# Tuning a nanobody against an Albimonas response regulator receiver domain

The starting nanobody covered a surface where the two ends of the target chain meet a pair of helices, a mix of nonpolar side chains, exposed backbone and an acidic residue. The target was a response regulator receiver domain-containing protein from Albimonas, possibly just one domain of it. All structures here were computed, and each change in binding reflects how a predicted interface was rated, not a measurement.

Target: MTPIPLIALVDDDAPFLRAMESLMRALGWRAEGFSSAEGFLGSTARTEAACIVSDVQMPGMGGMELMRRLAAEGGGAPVILVTARTEARLDEEARAGGALCLLRKPVEPQALIDCVSRALDAA

Starting nanobody: QVQLVESGGGLVQPGRSLRLSCAASGYDVRFYGNAWYRQAPGKQRELVASIRVLGITDYADSVKGRFTISRDNGKNTVYLQMNSLKPEDTAVYYCNVGIERYWGQGTQVTVSS

This is the structural model for those sequences.
Amino acid sequence: MTPIPLIALVDDDAPFLRAMESLMRALGWRAEGFSSAEGFLGSTARTEAACIVSDVQMPGMGGMELMRRLAAEGGGAPVILVTARTEARLDEEARAGGALCLLRKPVEPQALIDCVSRALDAA
Amino acid sequence: QVQLVESGGGLVQPGRSLRLSCAASGYDVRFYGNAWYRQAPGKQRELVASIRVLGITDYADSVKGRFTISRDNGKNTVYLQMNSLKPEDTAVYYCNVGIERYWGQGTQVTVSS
């Protein structure tokens, strides 16, 4: 647990990533964006983040696989998944994989804030 | 390192008030969920009050209307204001952060005539 929590944001869409970073920082949280799951896994944020927000579909490793890898390592922070996909099965897949939330793009700012706040309540 | 130090407990008569304080260090009380629990002799520890990151509060039914959880961000302190105390409120009161993750040592509250 750090004095001010770090929110890690993983998405290959740079404008969306920057928007999420700005939103988290406006709430007083620390935020660090990564353009890939591999970049996140290679960083100190992997062990420091209090909450991880990841896109489901990205070049290379997707958000579902990222979540599985973090769970296999144990002690991982809560994961929030974000997706532009509409398939109803994704809700169950996300829940079964242990995601705290699955949010559909375009993401309502308050919905993301609520999910992150739930992650921090349990941190 | 997270530390939680409770204070403000004591022996009081029924109907009186006490304010418990939880001085927090190692984290900012604004950005994590904080709670008060209590444990009476021979009973399980129970949630009394919680305050979430966004400021929403919840209370056990037995204390609603009598107890108030709050925080002072400048002092990094969480409070439990306990009014209209009853003998049934006698317990050790514990401060918590992270939903049962980090605990203080507890402070004794005894309500007896």

Numbering runs sequentially along each chain, without an antibody scheme. The binder's CDR1 lay over the target's M1 to P5, CDR2 met the region from I113 to D121, and CDR3 reached M1, D121 and A122.

## 1. R52->M/I99->M/Y102->R

The mutant R52->M/I99->M/Y102->R ranked far below the starting design and yielded no reliable pose. Originally, R52 in CDR2 had rested against the target's D121, while in CDR3, I99 had touched D121 and A122, and Y102 had touched M1. The loss could not be assigned to any one edit.

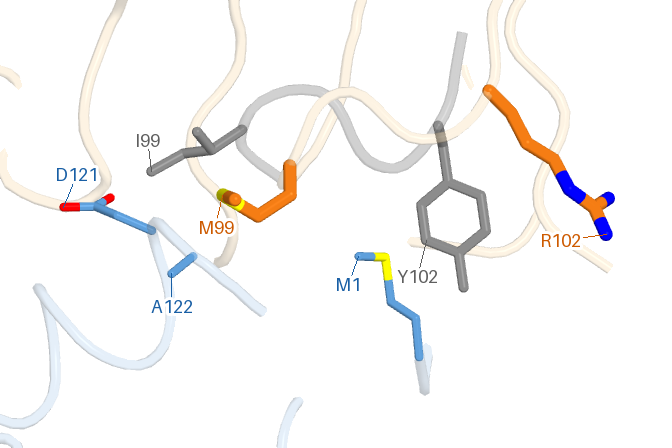
I99->M and Y102->R laid onto the earlier pose near M1, D121 and A122, with old side chains gray, new ones orange and target residues blue. Dashes in these pictures mark polar contacts in a single prediction; the discussion ignores those that don't recur across predictions.

## 2. G26->W/Y27->R/F31->I

With G26->W/Y27->R/F31->I in CDR1, predicted binding was much worse and the complex was uncertain. G26 had only grazed the target's N-terminus, but Y27 had covered M1, and F31 had lain across I4, P5, G28 and W29. Losing both rings may have stripped away useful packing, though neither edit was tested alone.

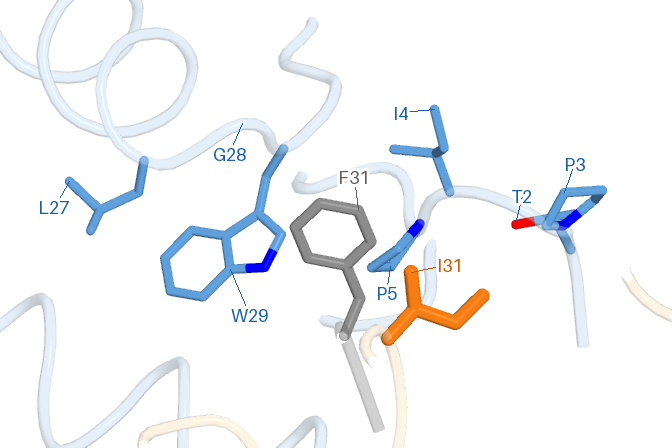
F31->I laid onto the earlier pose near the target's I4, P5, G28 and W29.

## 3. D28->Y

D28->Y was predicted to bind better and became the best design so far. This CDR1 position kept its backbone hydrogen bond to the target's P3, and the ring added packing against P3 and I4, which plausibly suit an uncharged neighbour better than a carboxylate. Elsewhere, the binder's G33 gained a backbone hydrogen bond to L120, while F31 left W29 and I99 left D121.

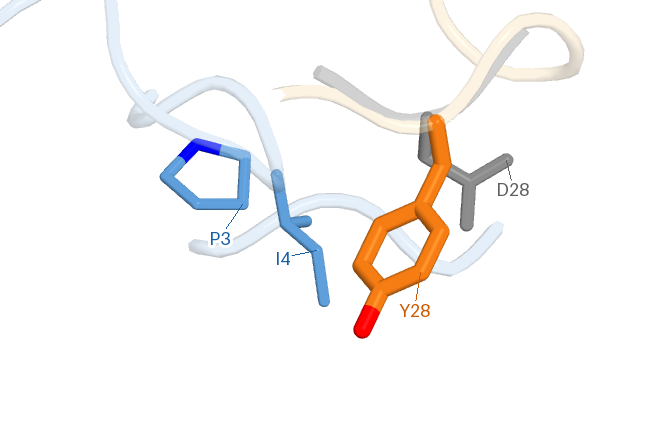
D28->Y beside the target's P3 and I4.

## 4. E100->D

E100->D left the ranking about the same and was not kept. In CDR3, E100 had touched the target's M1, whereas the shorter aspartate found no steady partner. The G33 bond to L120 also disappeared, perhaps offset by binder F31 and Y32 regaining contact with W29 and A123.

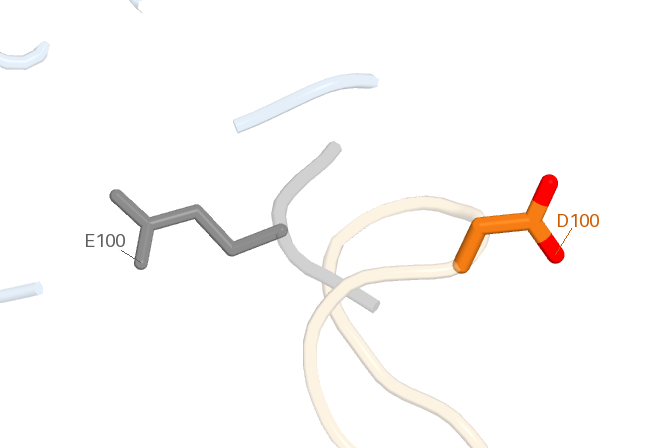
E100->D, with the old binder laid onto the new pose and no target residue close enough to draw.

## 5. I99->F

The CDR3 edit I99->F ranked lower than the best design so far. Isoleucine had sat against the target's P78, but phenylalanine met A122 instead, suggesting that a rigid ring fitted poorly near P78. The G33 bond was lost too, though the previous mutant had tolerated that.

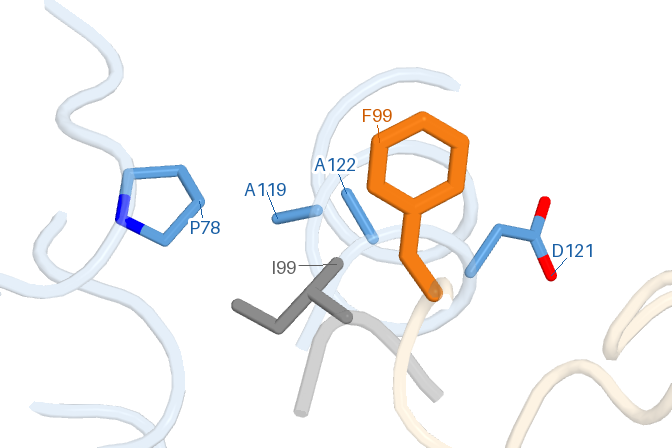
I99->F among the target's P78, A119, D121 and A122.

## 6. R52->E

Predicted binding fell sharply with R52->E, and no dependable pose emerged. This CDR2 arginine had lain against the target's D121, so glutamate probably set like charges side by side. The first mutant had also removed this positive charge, with a similar result.

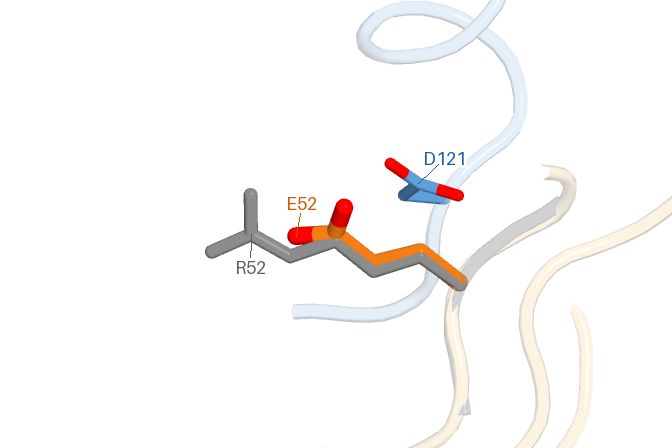
R52->E laid onto the earlier pose beside the target's D121.

## 7. Y28->T/V53->L/I99->R

Y28->T/V53->L/I99->R ranked far lower, with the binder's placement unresolved. The edits touched every CDR, replacing Y28 at the target's P3 and I4, V53 at L120 and D121, and I99 at P78. Any of them, or their combination, could have been responsible.

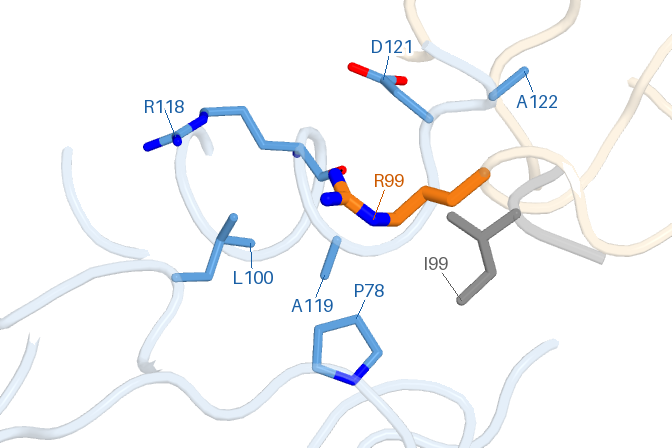
I99->R near the target's P78, R118, D121 and A122.

## 8. Y102->R

On its own, Y102->R made no real difference to predicted binding and was set aside. The CDR3 tyrosine had leaned on the target's M1, while arginine made no lasting contact. That packing seemed dispensable, which pointed to the other edits as the likelier trouble in the first mutant.

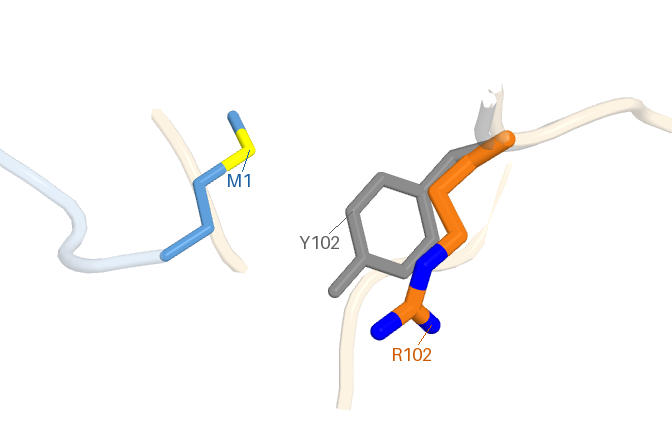
Y102->R near the target's M1.

## 9. V53->I

V53->I was predicted to bind much worse. Like valine, isoleucine at this CDR2 position touched the target's L120 and hydrogen-bonded through its backbone to D121, and it added packing against S117 and D121. However, the G33 bond to L120 was lost. The extra bulk may have displaced neighbouring backbone, but the contacts did not fully explain so large a drop.

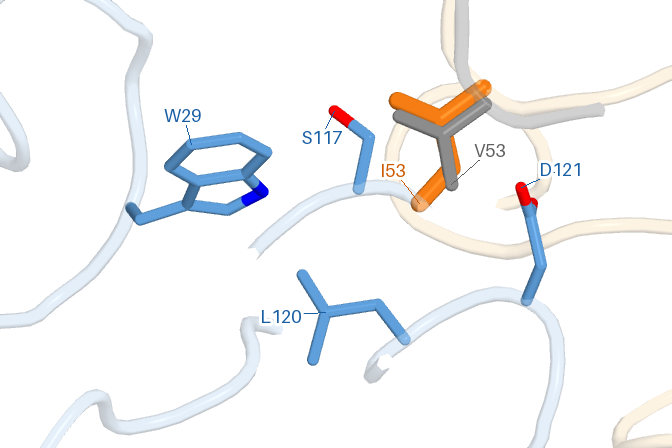
V53->I among the target's W29, S117, L120 and D121.

## 10. Y28->M/Y32->F/V53->T

A steep fall in rank followed Y28->M/Y32->F/V53->T, and the model settled on no clear pose. In CDR1, the edits removed the ring beside the target's P3 and I4 and the Y32 hydroxyl that had bonded to the T2 backbone. In CDR2, they put a polar group near L120. Their effects could not be separated.

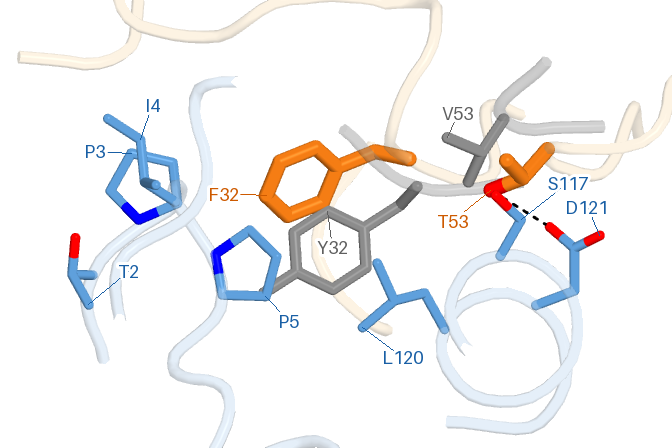
Y32->F and V53->T near the target's T2, P5, L120 and D121.

## 11. G98->Y/I99->R/E100->D

The CDR3 mutant G98->Y/I99->R/E100->D was predicted to bind far better, and all three edits were carried forward. Where glycine had hardly reached the target, Y98 nestled against M1, A50 and L120 and hydrogen-bonded to the A50 backbone. R99 kept isoleucine's contact with P78, bonded to the backbone of R118, and paired its own backbone with D121 and A123. D100 gave up M1 and merely brushed A123.

Elsewhere in the binder, framework Y37 engaged A123 and R52 formed a salt bridge with D121, while V53 lost its bond to D121 and L54 its packing against S117. E100->D alone had been neutral, so the gain probably involved Y98, R99 or both, although neither was isolated.

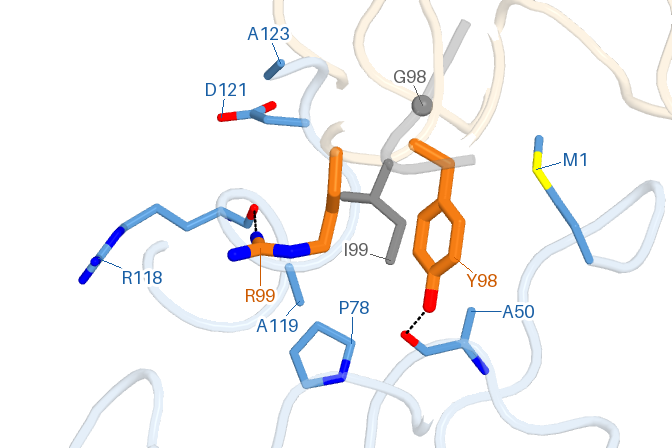
G98->Y and I99->R among the target's M1, A50, P78, R118, D121 and A123.

## 12. N96->I

N96->I ranked far below the new best design. At the base of CDR3, asparagine had hydrogen-bonded to the backbone of the target's last residue, A123, which an isoleucine side chain cannot do. Y37 also lost A123 and G33 lost L120, despite some recovered CDR2 contacts. The amide apparently helped secure the target's tail.

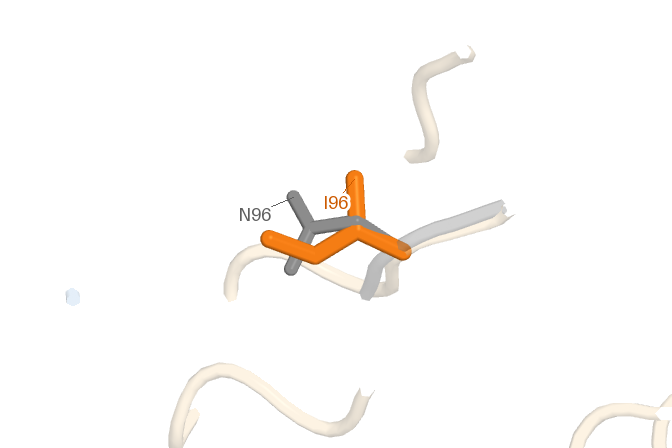
N96->I, with the old binder laid onto the new pose and no target residue within drawing range.

## 13. G26->F/G33->L/V53->L

For G26->F/G33->L/V53->L, the prediction was much weaker binding and no trustworthy pose. In CDR1, G26 had skimmed the target's T2 and P3, and G33 had bonded to L120. V53 in CDR2 had touched W29 and L120. Every edit added bulk, so crowding was a plausible cause.

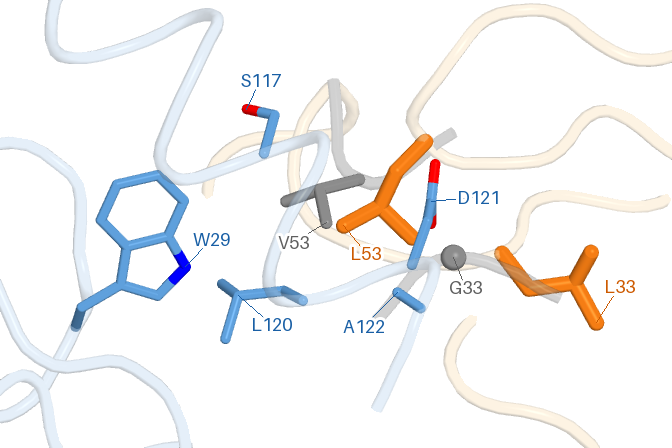
G33->L and V53->L near the target's W29, S117, L120 and D121.

## 14. Y32->V

Y32->V dropped far down the ranking. The CDR1 tyrosine had contacted the target's M1, P5 and L120 and bonded to the T2 backbone, whereas valine only just reached P5 and L120. Binder V2, Y27 and V97 all lost M1 as well, suggesting that Y32 had held the target's N-terminus in place. Renewed contact between V53 and D121 did not compensate.

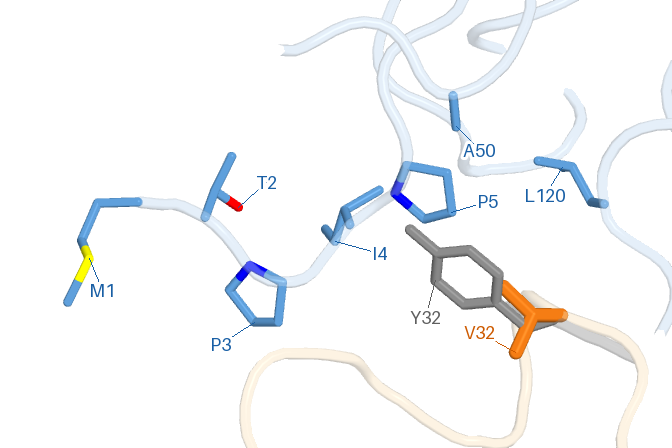
Y32->V beside the target's M1, T2, P5 and L120.

## 15. L54->N/D100->S/Y102->F

L54->N/D100->S/Y102->F was predicted to bind far worse, with no well-defined complex. L54 in CDR2 had been loosely near the target's L27, I113 and S117. In CDR3, D100 had grazed A123 and Y102 had touched M1. These modest contacts did not account for the loss, although asparagine may have suited its largely nonpolar surroundings poorly.

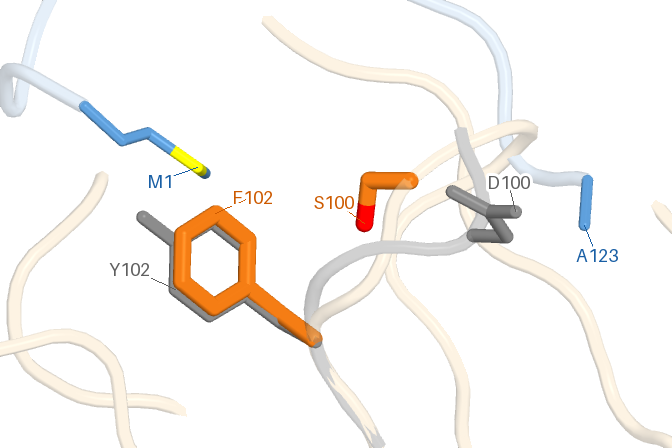
D100->S and Y102->F laid onto the earlier pose near the target's A123 and M1.

## 16. L54->F

L54->F ranked higher and was kept as the best design so far. Leucine had fallen short of the helical surface facing CDR2, but phenylalanine settled against the target's L27, W29, I113 and S117. The larger ring seemed to fill a mostly hydrophobic gap, and binder R52 gained a hydrogen bond to S117.

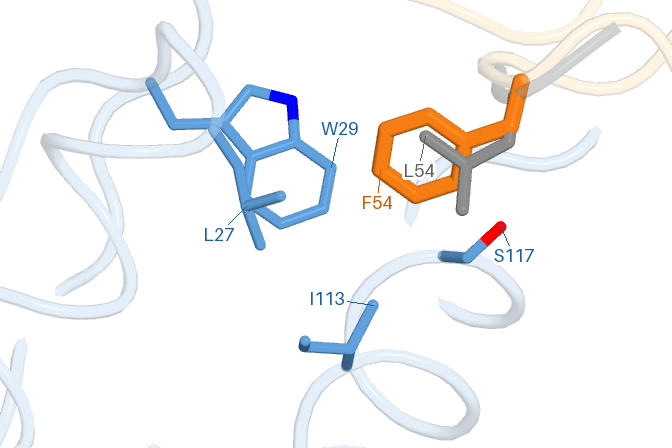
L54->F against the target's L27, W29, I113 and S117.

## 17. Y28->V

Predicted binding was essentially unchanged by Y28->V, so tyrosine stayed. Valine lost the target's I4 but retained both packing and the backbone bond with P3. The earlier gain over aspartate may therefore have reflected an uncharged side chain against P3 more than the ring itself.

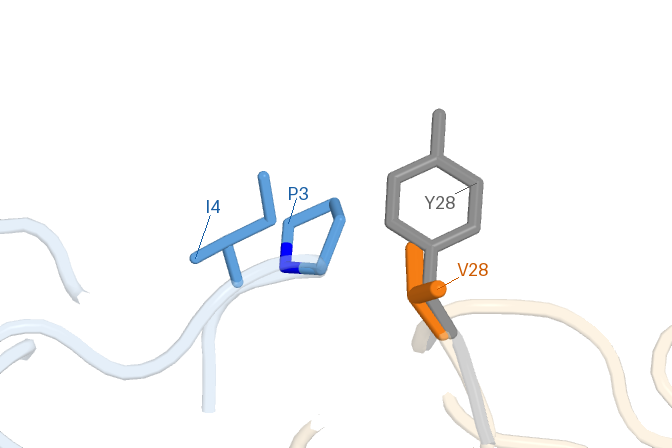
Y28->V next to the target's P3 and I4.

## 18. Y28->S/G33->R/Y98->G

Y28->S/G33->R/Y98->G ranked much lower and could not be placed reliably. The edits shrank the side chain beside the target's P3, added a long one where G33 had bonded to L120, and removed the CDR3 ring that had met M1, A50 and L120. Lost packing and crowding could both have contributed.

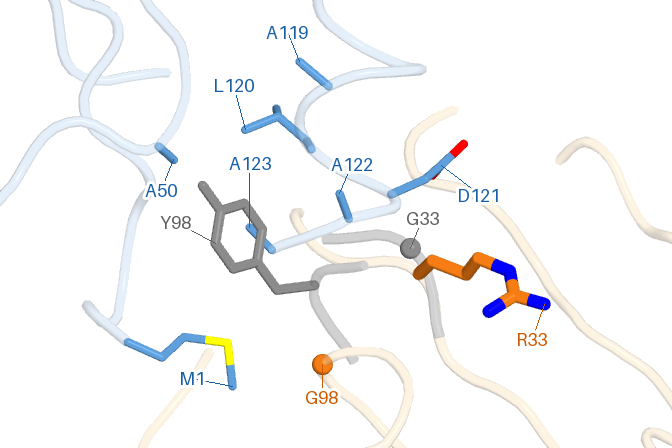
Y98->G and G33->R near the target's M1, A50, L120 and D121.

## What this target wants from a binder

The best design overall was mutant 16, carrying D28->Y/L54->F/G98->Y/I99->R/E100->D. It ranked far above the start, with a confidently predicted interface.

Final nanobody: QVQLVESGGGLVQPGRSLRLSCAASGYYVRFYGNAWYRQAPGKQRELVASIRVFGITDYADSVKGRFTISRDNGKNTVYLQMNSLKPEDTAVYYCNVYRDRYWGQGTQVTVSS

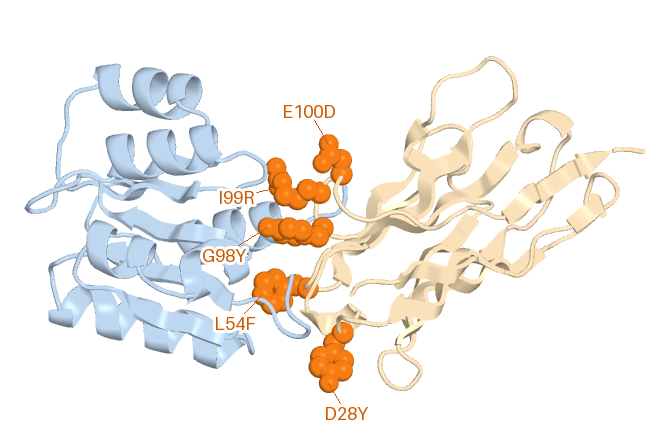
The final complex, with the target pale blue, the binder pale orange and side chains that differ from the start as orange spheres.

The predictions favored a binder that held both ends of the target chain. At the N-terminus, that meant tyrosine at binder position 32 and an uncharged side chain with some nonpolar bulk, tyrosine or valine, at 28. At the C-terminus, they favored asparagine at 96, along with Y98 and R99, supported only as a combination, to bridge the termini and bond to exposed backbone. In CDR2, they preferred arginine at 52 beside the target's D121, valine at 53, and phenylalanine at 54 against L27, W29 and I113.

Binder positions 100 and 102 tolerated the single edits tried. The predictions argued against a negative charge at 52, extra bulk at 53, phenylalanine at 99, and removing the hydrogen-bonding side chains at 32 or 96. Enlarging G33 or replacing F31 also looked risky, though both were tried only alongside other edits.